# A nanobody against an archaeal Lrp/AsnC regulator

A loop histidine, flanked by short helical stretches bearing serines and acidic side chains, marked the site on the target, an archaeal transcriptional regulator of the Lrp/AsnC family. All structures here were computed, and every effect on binding is a prediction rather than a measurement.

Target sequence: MPEAFILFKTQPSHEREVYSALDSHSNVAELHVLYGEYDLLARVTAKDSKELTSYLMQDFRQIEGVRDTQTLIAVDY

Starting nanobody: QLQLVESGGGLVQAGGSMRLSCAASRNIRYLVMGWHRQAPGKQRELVAKIYKDDTDYADSVKGRFTISRDNTKNTVYLQMNSLKVEDTAVYYCAAGFGPSSWPYWGQGTQVTVSS

In silico complex, binder last:
């Protein structure tokens, strides 16, 4: 599977909580705080799209303070 | 990687007390932490869970068991009082990001309550 990145929008005053929960997730390989429309960027390891969708729906979107997510799949050249 | 390691299990007489510990390798402050148990021949069941200061218990253990945590030690506890033979089970520490999903599990610790 190509590399997957998840952009996060967080609720106000929940940025540190969301960061801490994501940092504890075994499949979050990189985590970055952003300025702009999104608040966090995570690089996520998954073997296929089913596994990625499971992490998204059962883990990431369940964290208190996550408002929205956008999934980006890297394309190989 | 988040690792969970239980300790404190063993043999105890009915009516006795025991405290289980679950050490986490990562910050657990903003995770949902829980204790589950599985008795021989039965399905695994949630015993207690904690998120921040909110706790919830199975009806069968209310008033006897207390879940707590120490965020400075990244450790979750289960204080078990007034133990009964039916409390005999393997007890598992678990962690998740929402109220009913448990992606991370410890290896379990045996608790045996004898009459």
């Amino acid at each position: 599977m190509p590399e997957a990145f998840i952009l996060f929008k967080t609720q106000p005053s929940h940025e540190r909580e969301v960061y801490s929960a994501l940092d504890s997730h075994s499949n979050v390989a990189e985590l970055h705080v952003l300025y702009g429309e999104y608040d966090l960027l995570a690089r996520v390891t998954a073997k296929d799209s089913k596994e990625l969708t499971s992490y998204l729906m059962q883990d990431f979107r369940q964290i208190e303070g996550v408002r929205d997510t956008q999934t980006l799949i890297a394309v190989d050249y | 990687q988040l690792q969970l390691v239980e300790s404190g299990g063993g043999l105890v007489q009915a009516g006795g007390s025991m405290r289980l510990s679950c050490a986490a390798s990562r910050n657990i402050r903003y995770l949902v932490m829980g204790w589950h148990r599985q008795a021989p021949g039965k399905q695994r069941e949630l015993v207690a869970k904690i998120y921040k200061d909110d706790t919830d218990y199975a009806d069968s253990v209310k008033g006897r068991f207390t879940i707590s945590r120490d965020n400075t030690k990244n450790t979750v506890y289960l204080q078990m009082n007034s133990l009964k033979v039916e409390d005999t089970a393997v007890y598992y520490c678990a962690a998740g990001f929402g109220p009913s999903s448990w992606p991370y599990w410890g290896q379990g610790t045996q608790v045996t309550v004898s009459s």

Numbering runs sequentially along each chain. Each round compared one swap in the binder with the reference, the best design up to that point.

## Round 1: Pro103 to Ser

Pro103, in CDR3, only grazed the target's Asp59. Swapping it for serine made the nanobody a far better predicted binder, and this variant became the reference. Ser103 hydrogen-bonded to Asp59, while the binder's Ser101 gained a hydrogen bond to the backbone of target Gln58. The hydroxyl probably gave the carboxylate a donor that proline could not supply.

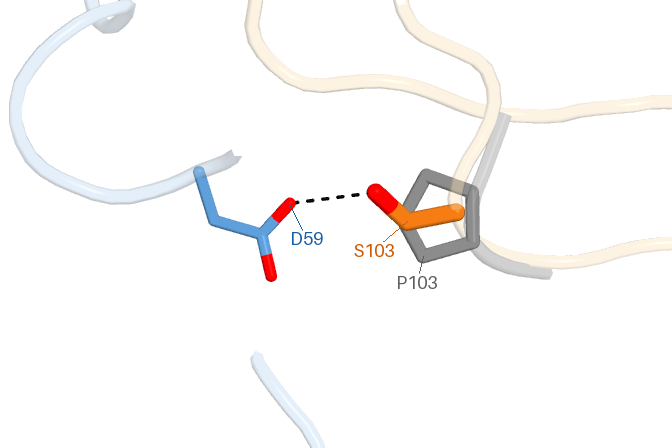
Pro103 to Ser beside target Asp59, with the old side chain gray, the new one orange and the target's residues blue. Dashes in these pictures mark polar contacts in a single prediction; the description keeps to bonds found in a majority of the models.

## Round 2: Ser103 to Ala

Alanine replaced the serine that hydrogen-bonded to target Asp59. In this variant, predicted binding was far weaker than in the reference. No reliable bound arrangement emerged, but since alanine is serine without its hydroxyl, that group likely mattered more than the mere absence of proline.

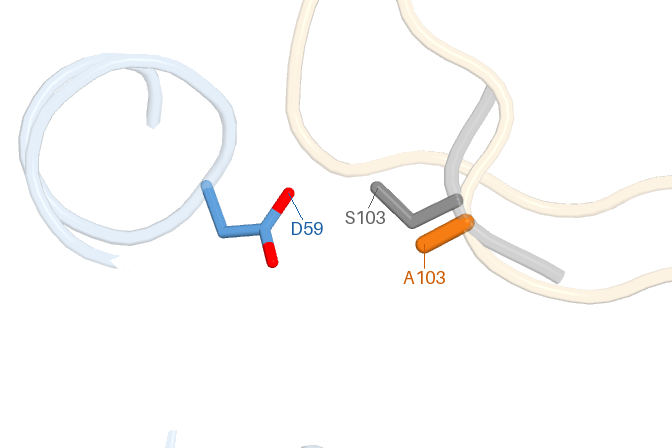
Ser103 to Ala beside target Asp59.

## Round 3: Tyr30 to Leu

Tyr30, in CDR1, lay against Glu17 and Ser20 on a target helix. Leucine in its place yielded a much looser predicted binder. The complex could not be modelled with confidence; possibly a branched side chain could not cover the helix as a flat ring had.

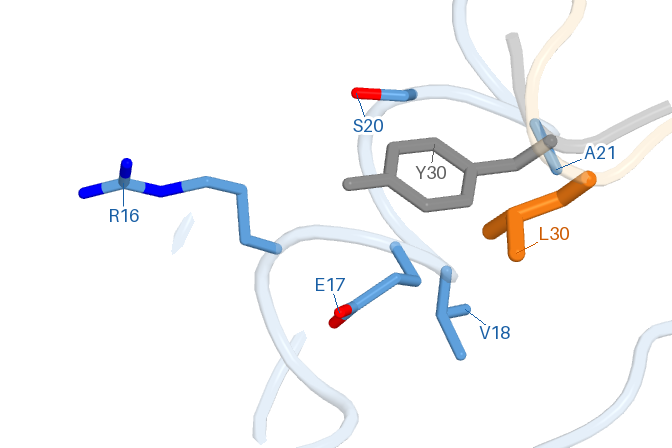
Tyr30 to Leu near target Glu17, Ser20 and Ala21.

## Round 4: Ser103 to Arg

Ser103, the partner of target Asp59, was next exchanged for arginine. In the model, the swap appeared to leave the nanobody better at binding, and it was carried forward as the new reference. Arg103 formed a salt bridge with Asp59, rested against that residue and target Tyr55, and hydrogen-bonded to the side chain and backbone of target Ser54. Its charge and reach probably let it satisfy the acid while engaging more of the helix.

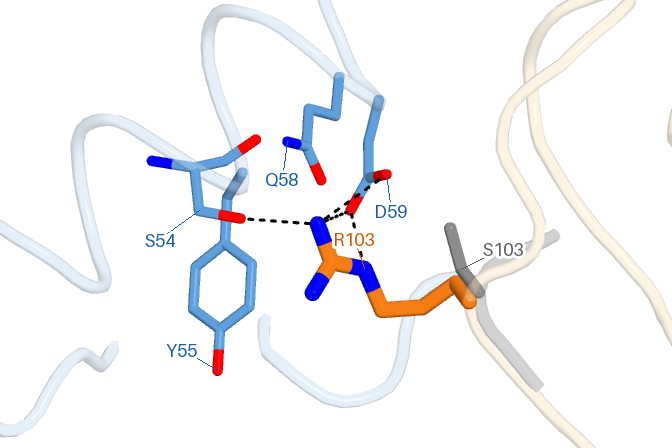
Ser103 to Arg among target Ser54, Tyr55, Gln58 and Asp59.

## Round 5: Tyr30 to Phe

This swap removed the hydroxyl from the ring covering target Glu17 and Ser20. It made little difference to predicted binding, and the reference kept tyrosine. Phe30 covered the same residues, although the binder's Arg103 lost its packing against target Asp59. Set beside the leucine result, this suggested that the aromatic ring was the useful part.

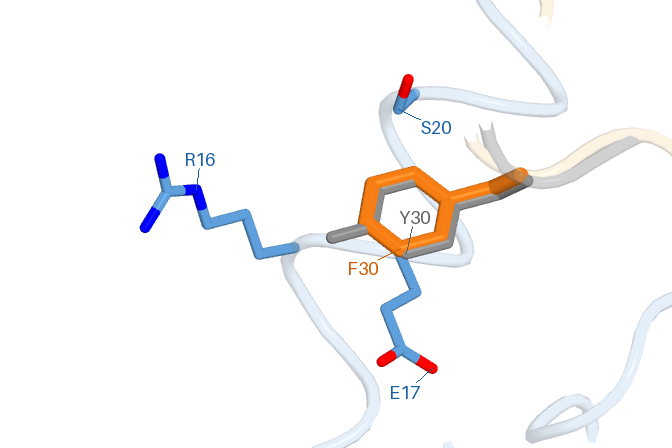
Tyr30 to Phe near target Arg16, Glu17 and Ser20.

## Round 6: Tyr104 to Lys

Tyr104, in CDR3, hydrogen-bonded to target His25 and to the backbone of target Ser26, against which it also leaned. In the lysine variant, the computed association was far weaker than in the reference. Lys104 found no lasting partner, and the binder's Leu2 lost its backbone hydrogen bond to Ser26. New packing elsewhere, on target Ser24 and Gln58, apparently could not compensate for the lost hold on this loop.

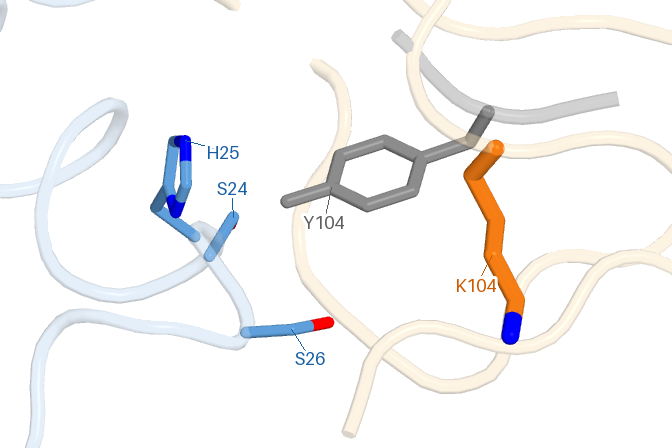
Tyr104 to Lys beside target Ser24, His25 and Ser26.

## Round 7: Arg103 to Ile

Arg103 engaged target Ser54, Tyr55 and Asp59. Isoleucine here yielded a binder expected to hold far more loosely. The variant had no trustworthy placement on the target. Like proline and alanine, isoleucine offered no side-chain donor, which probably left the acid and its polar neighbours unsatisfied.

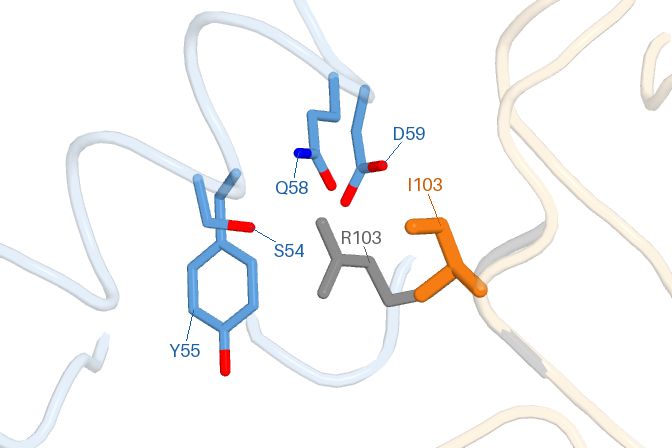
Arg103 to Ile, laid onto the earlier design's pose, with target Ser54, Tyr55, Gln58 and Asp59.

## Round 8: Phe97 to Tyr

Phe97, in CDR3, nestled among target Ala21, His25, Asp59 and Ile63. In the model, tyrosine appeared to leave the nanobody much worse at binding. Tyr97 kept those contacts and added hydrogen bonds to target Ser24 and the His25 backbone, but the binder's Asn27 lost its backbone hydrogen bond to Ser24. The contacts alone did not explain so large a drop; stripping water from the hydroxyl may have cost more than its new bonds repaid.

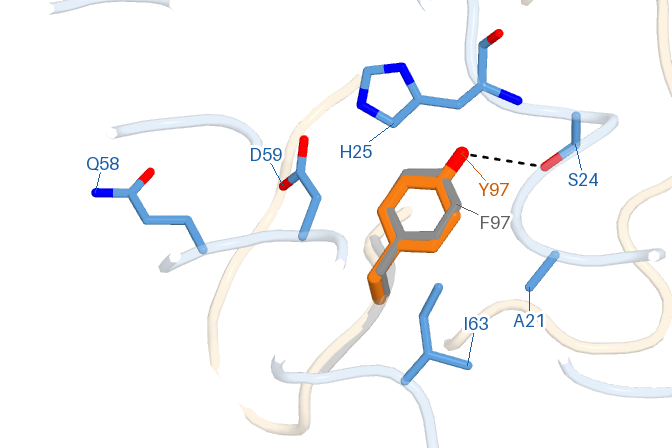
Phe97 to Tyr among target Ala21, Ser24, His25, Asp59 and Ile63.

## Round 9: Asn27 to Tyr

Asn27, in CDR1, hydrogen-bonded to target Ser20 through its side chain and to target Ser24 through its backbone. Tyrosine made the predicted binding worse. Only the backbone bond survived, suggesting that the compact amide met Ser20 at a distance the long phenol could not match.

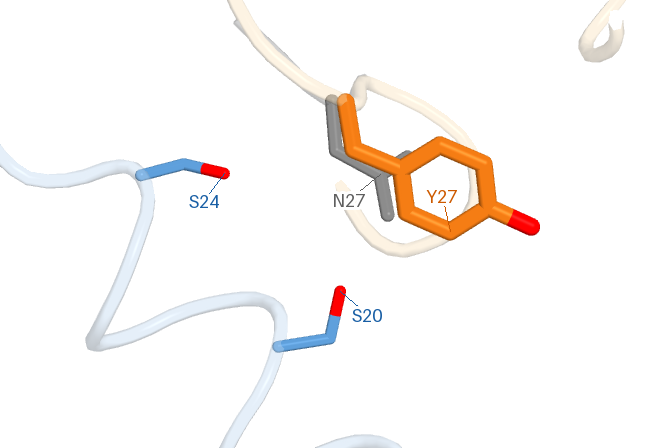
Asn27 to Tyr beside target Ser20 and Ser24.

## Round 10: Tyr104 to Phe

Phenylalanine replaced the tyrosine bonded to target His25 and Ser26. In this variant, modelled binding was much weaker than in the reference. The ring merely brushed target Ser24 and His25, while the binder's Leu2 lost its bond to Ser26 and Arg103 its bond to the backbone of target Ser54. Unlike the hydroxyl at binder position 30, this one seemed to anchor its ring.

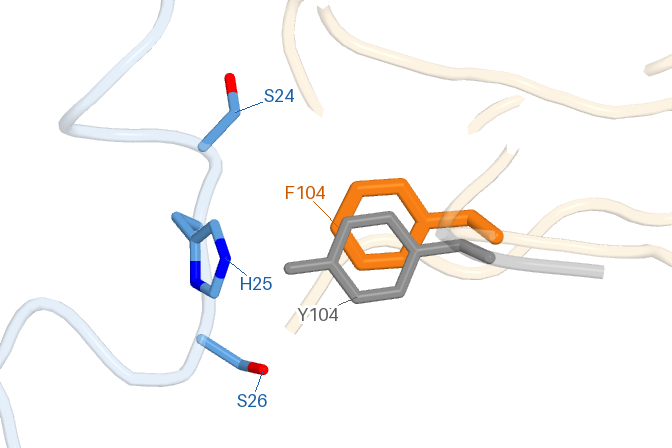
Tyr104 to Phe beside target Ser24, His25 and Ser26.

## Round 11: Ser101 to Thr

Ser101, in CDR3, hydrogen-bonded to the backbone of target Gln58. Threonine yielded a binder predicted to be roughly equivalent to the reference, so serine stayed. Thr101 preserved the bond and added packing against Gln58. There was apparently room for the extra methyl group, but little to gain from it.

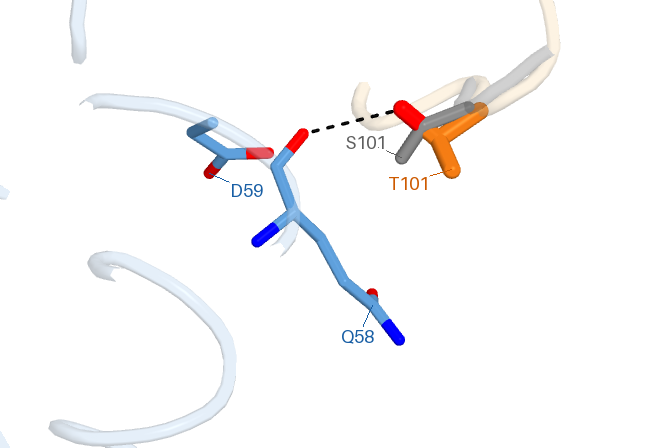
Ser101 to Thr beside target Gln58 and Asp59.

## Round 12: Tyr51 to Asn

Tyr51, in CDR2, lay against target Glu64 and hydrogen-bonded to it. In the model, asparagine appeared to leave the nanobody worse at binding. Asn51 scarcely reached the glutamate. Although an amide can donate hydrogen bonds, this side chain was probably too short to do so here.

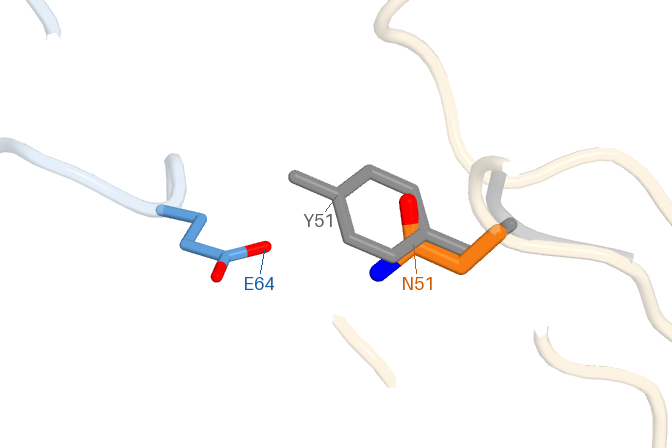
Tyr51 to Asn beside target Glu64.

## Round 13: Phe97 to Val

Valine replaced the ring set among target Ala21, His25, Asp59 and Ile63. The swap made computed binding far worse, and no convincing complex was obtained. Hydrophobicity alone seemed insufficient, perhaps because valine was too small to span these residues.

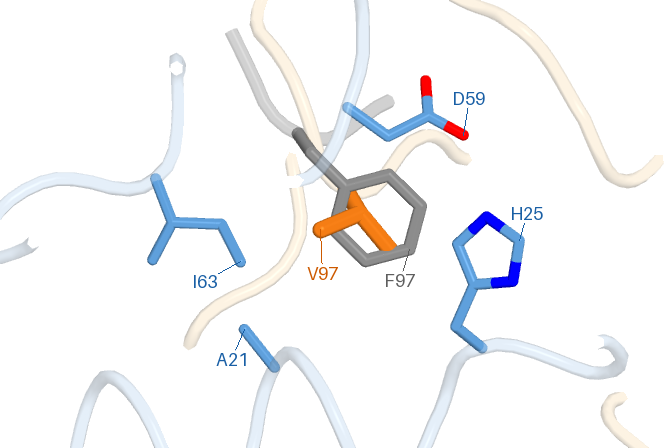
Phe97 to Val among target Ala21, His25, Asp59 and Ile63.

## Round 14: Tyr104 to Arg

Tyr104, the partner of target His25 and Ser26, was swapped for arginine. The variant's predicted hold on the target was far weaker than that of the reference. Arg104 made only glancing contact with Ser26, and the binder's Leu2 and Ser101 lost their hydrogen bonds, although its Arg26 gained a salt bridge to target Asp23. Donors on a flexible chain seemed a poor substitute for a hydroxyl on a rigid ring.

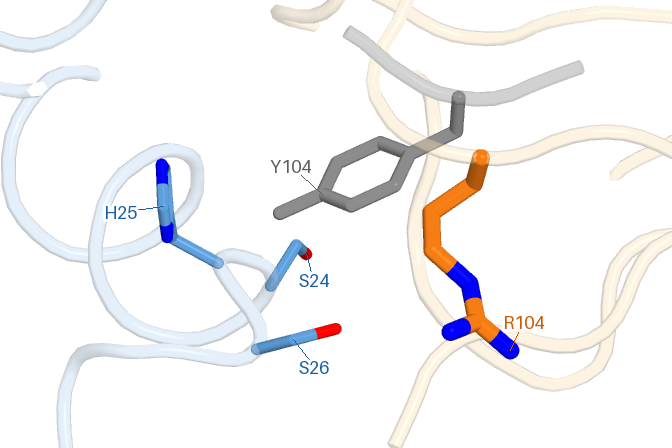
Tyr104 to Arg beside target Ser24, His25 and Ser26.

## Round 15: Lys52 to Tyr

Lys52, in CDR2, formed salt bridges with target Glu17 and Glu64. Tyrosine yielded a much looser binder in the prediction. Tyr52 hardly met either acid, and hydrogen bonds vanished from binder Asn27 to target Ser20 and from binder Tyr104 to target His25. The positive charge had probably helped seat the wider interface.

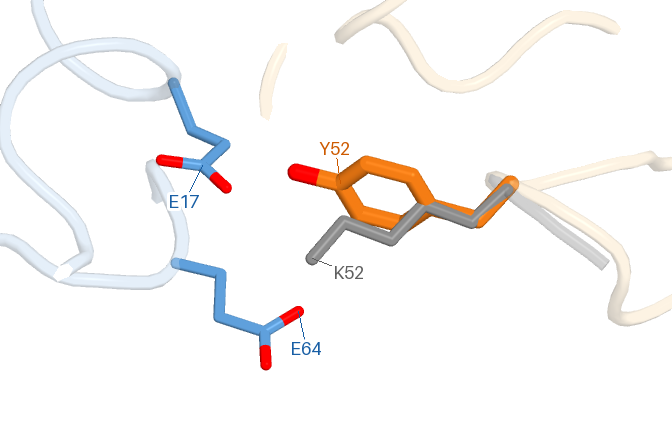
Lys52 to Tyr beside target Glu17 and Glu64.

## Round 16: Gly98 to Asn

Gly98, in CDR3, lightly touched target Gln62. In the model, asparagine appeared to leave the nanobody a poorer binder. Asn98 pressed against Gln62 and hydrogen-bonded to the backbone of target Gln58, but the binder's Ser101 lost its own bond there, and Arg103 its packing against target Asp59. The added side chain may have displaced existing contacts or restricted a loop shape that glycine allowed.

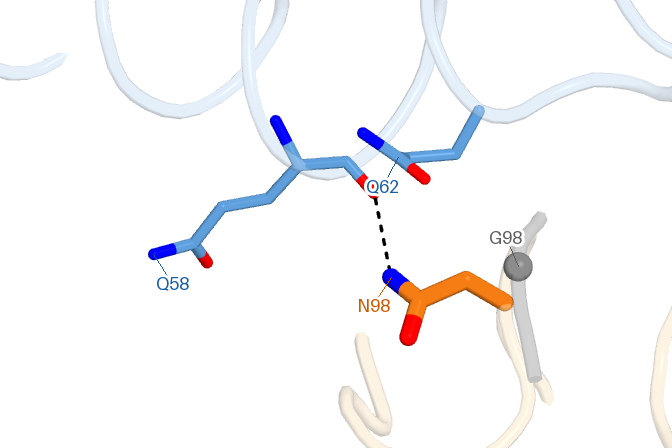
Gly98 to Asn beside target Gln58 and Gln62.

## What the predictions favored

The best design of the series came from round 4. It differed from the start only by Pro103 to Arg, was predicted to bind far better, and had a confidently modelled interface.

Final nanobody: QLQLVESGGGLVQAGGSMRLSCAASRNIRYLVMGWHRQAPGKQRELVAKIYKDDTDYADSVKGRFTISRDNTKNTVYLQMNSLKVEDTAVYYCAAGFGPSSWRYWGQGTQVTVSS

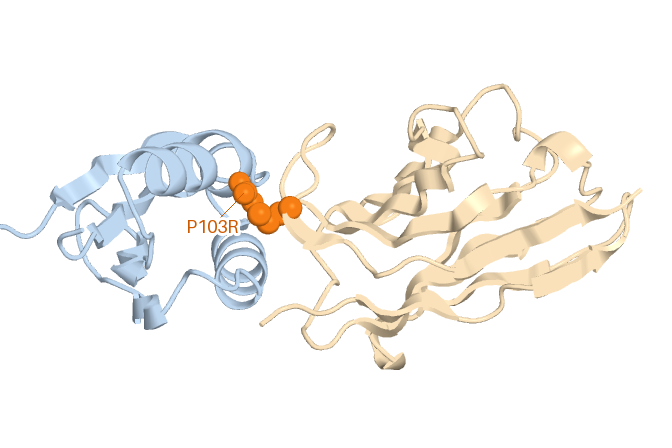
The whole final complex, with the target pale blue, the binder pale orange and the side chain changed by Pro103 to Arg as orange spheres.

The predictions favored positive charge facing the target's acids: arginine at binder position 103 for Asp59, with serine a lesser alternative, and lysine at 52 for Glu17 and Glu64. They also favored distinct aromatic side chains on the binder: phenylalanine at 97, tyrosine at 104 for the target's His25 loop, tyrosine at 51 for its Glu64, and either ring at 30. Asparagine at 27, glycine at 98 and serine or threonine at 101 completed the preferred surface.

They disfavored nonpolar residues at 103, smaller side chains in place of the rings, a hydroxyl at 97, and phenylalanine or a positive charge at 104. New hydrogen bonds were no guarantee of tighter predicted binding when they came at the expense of existing contacts.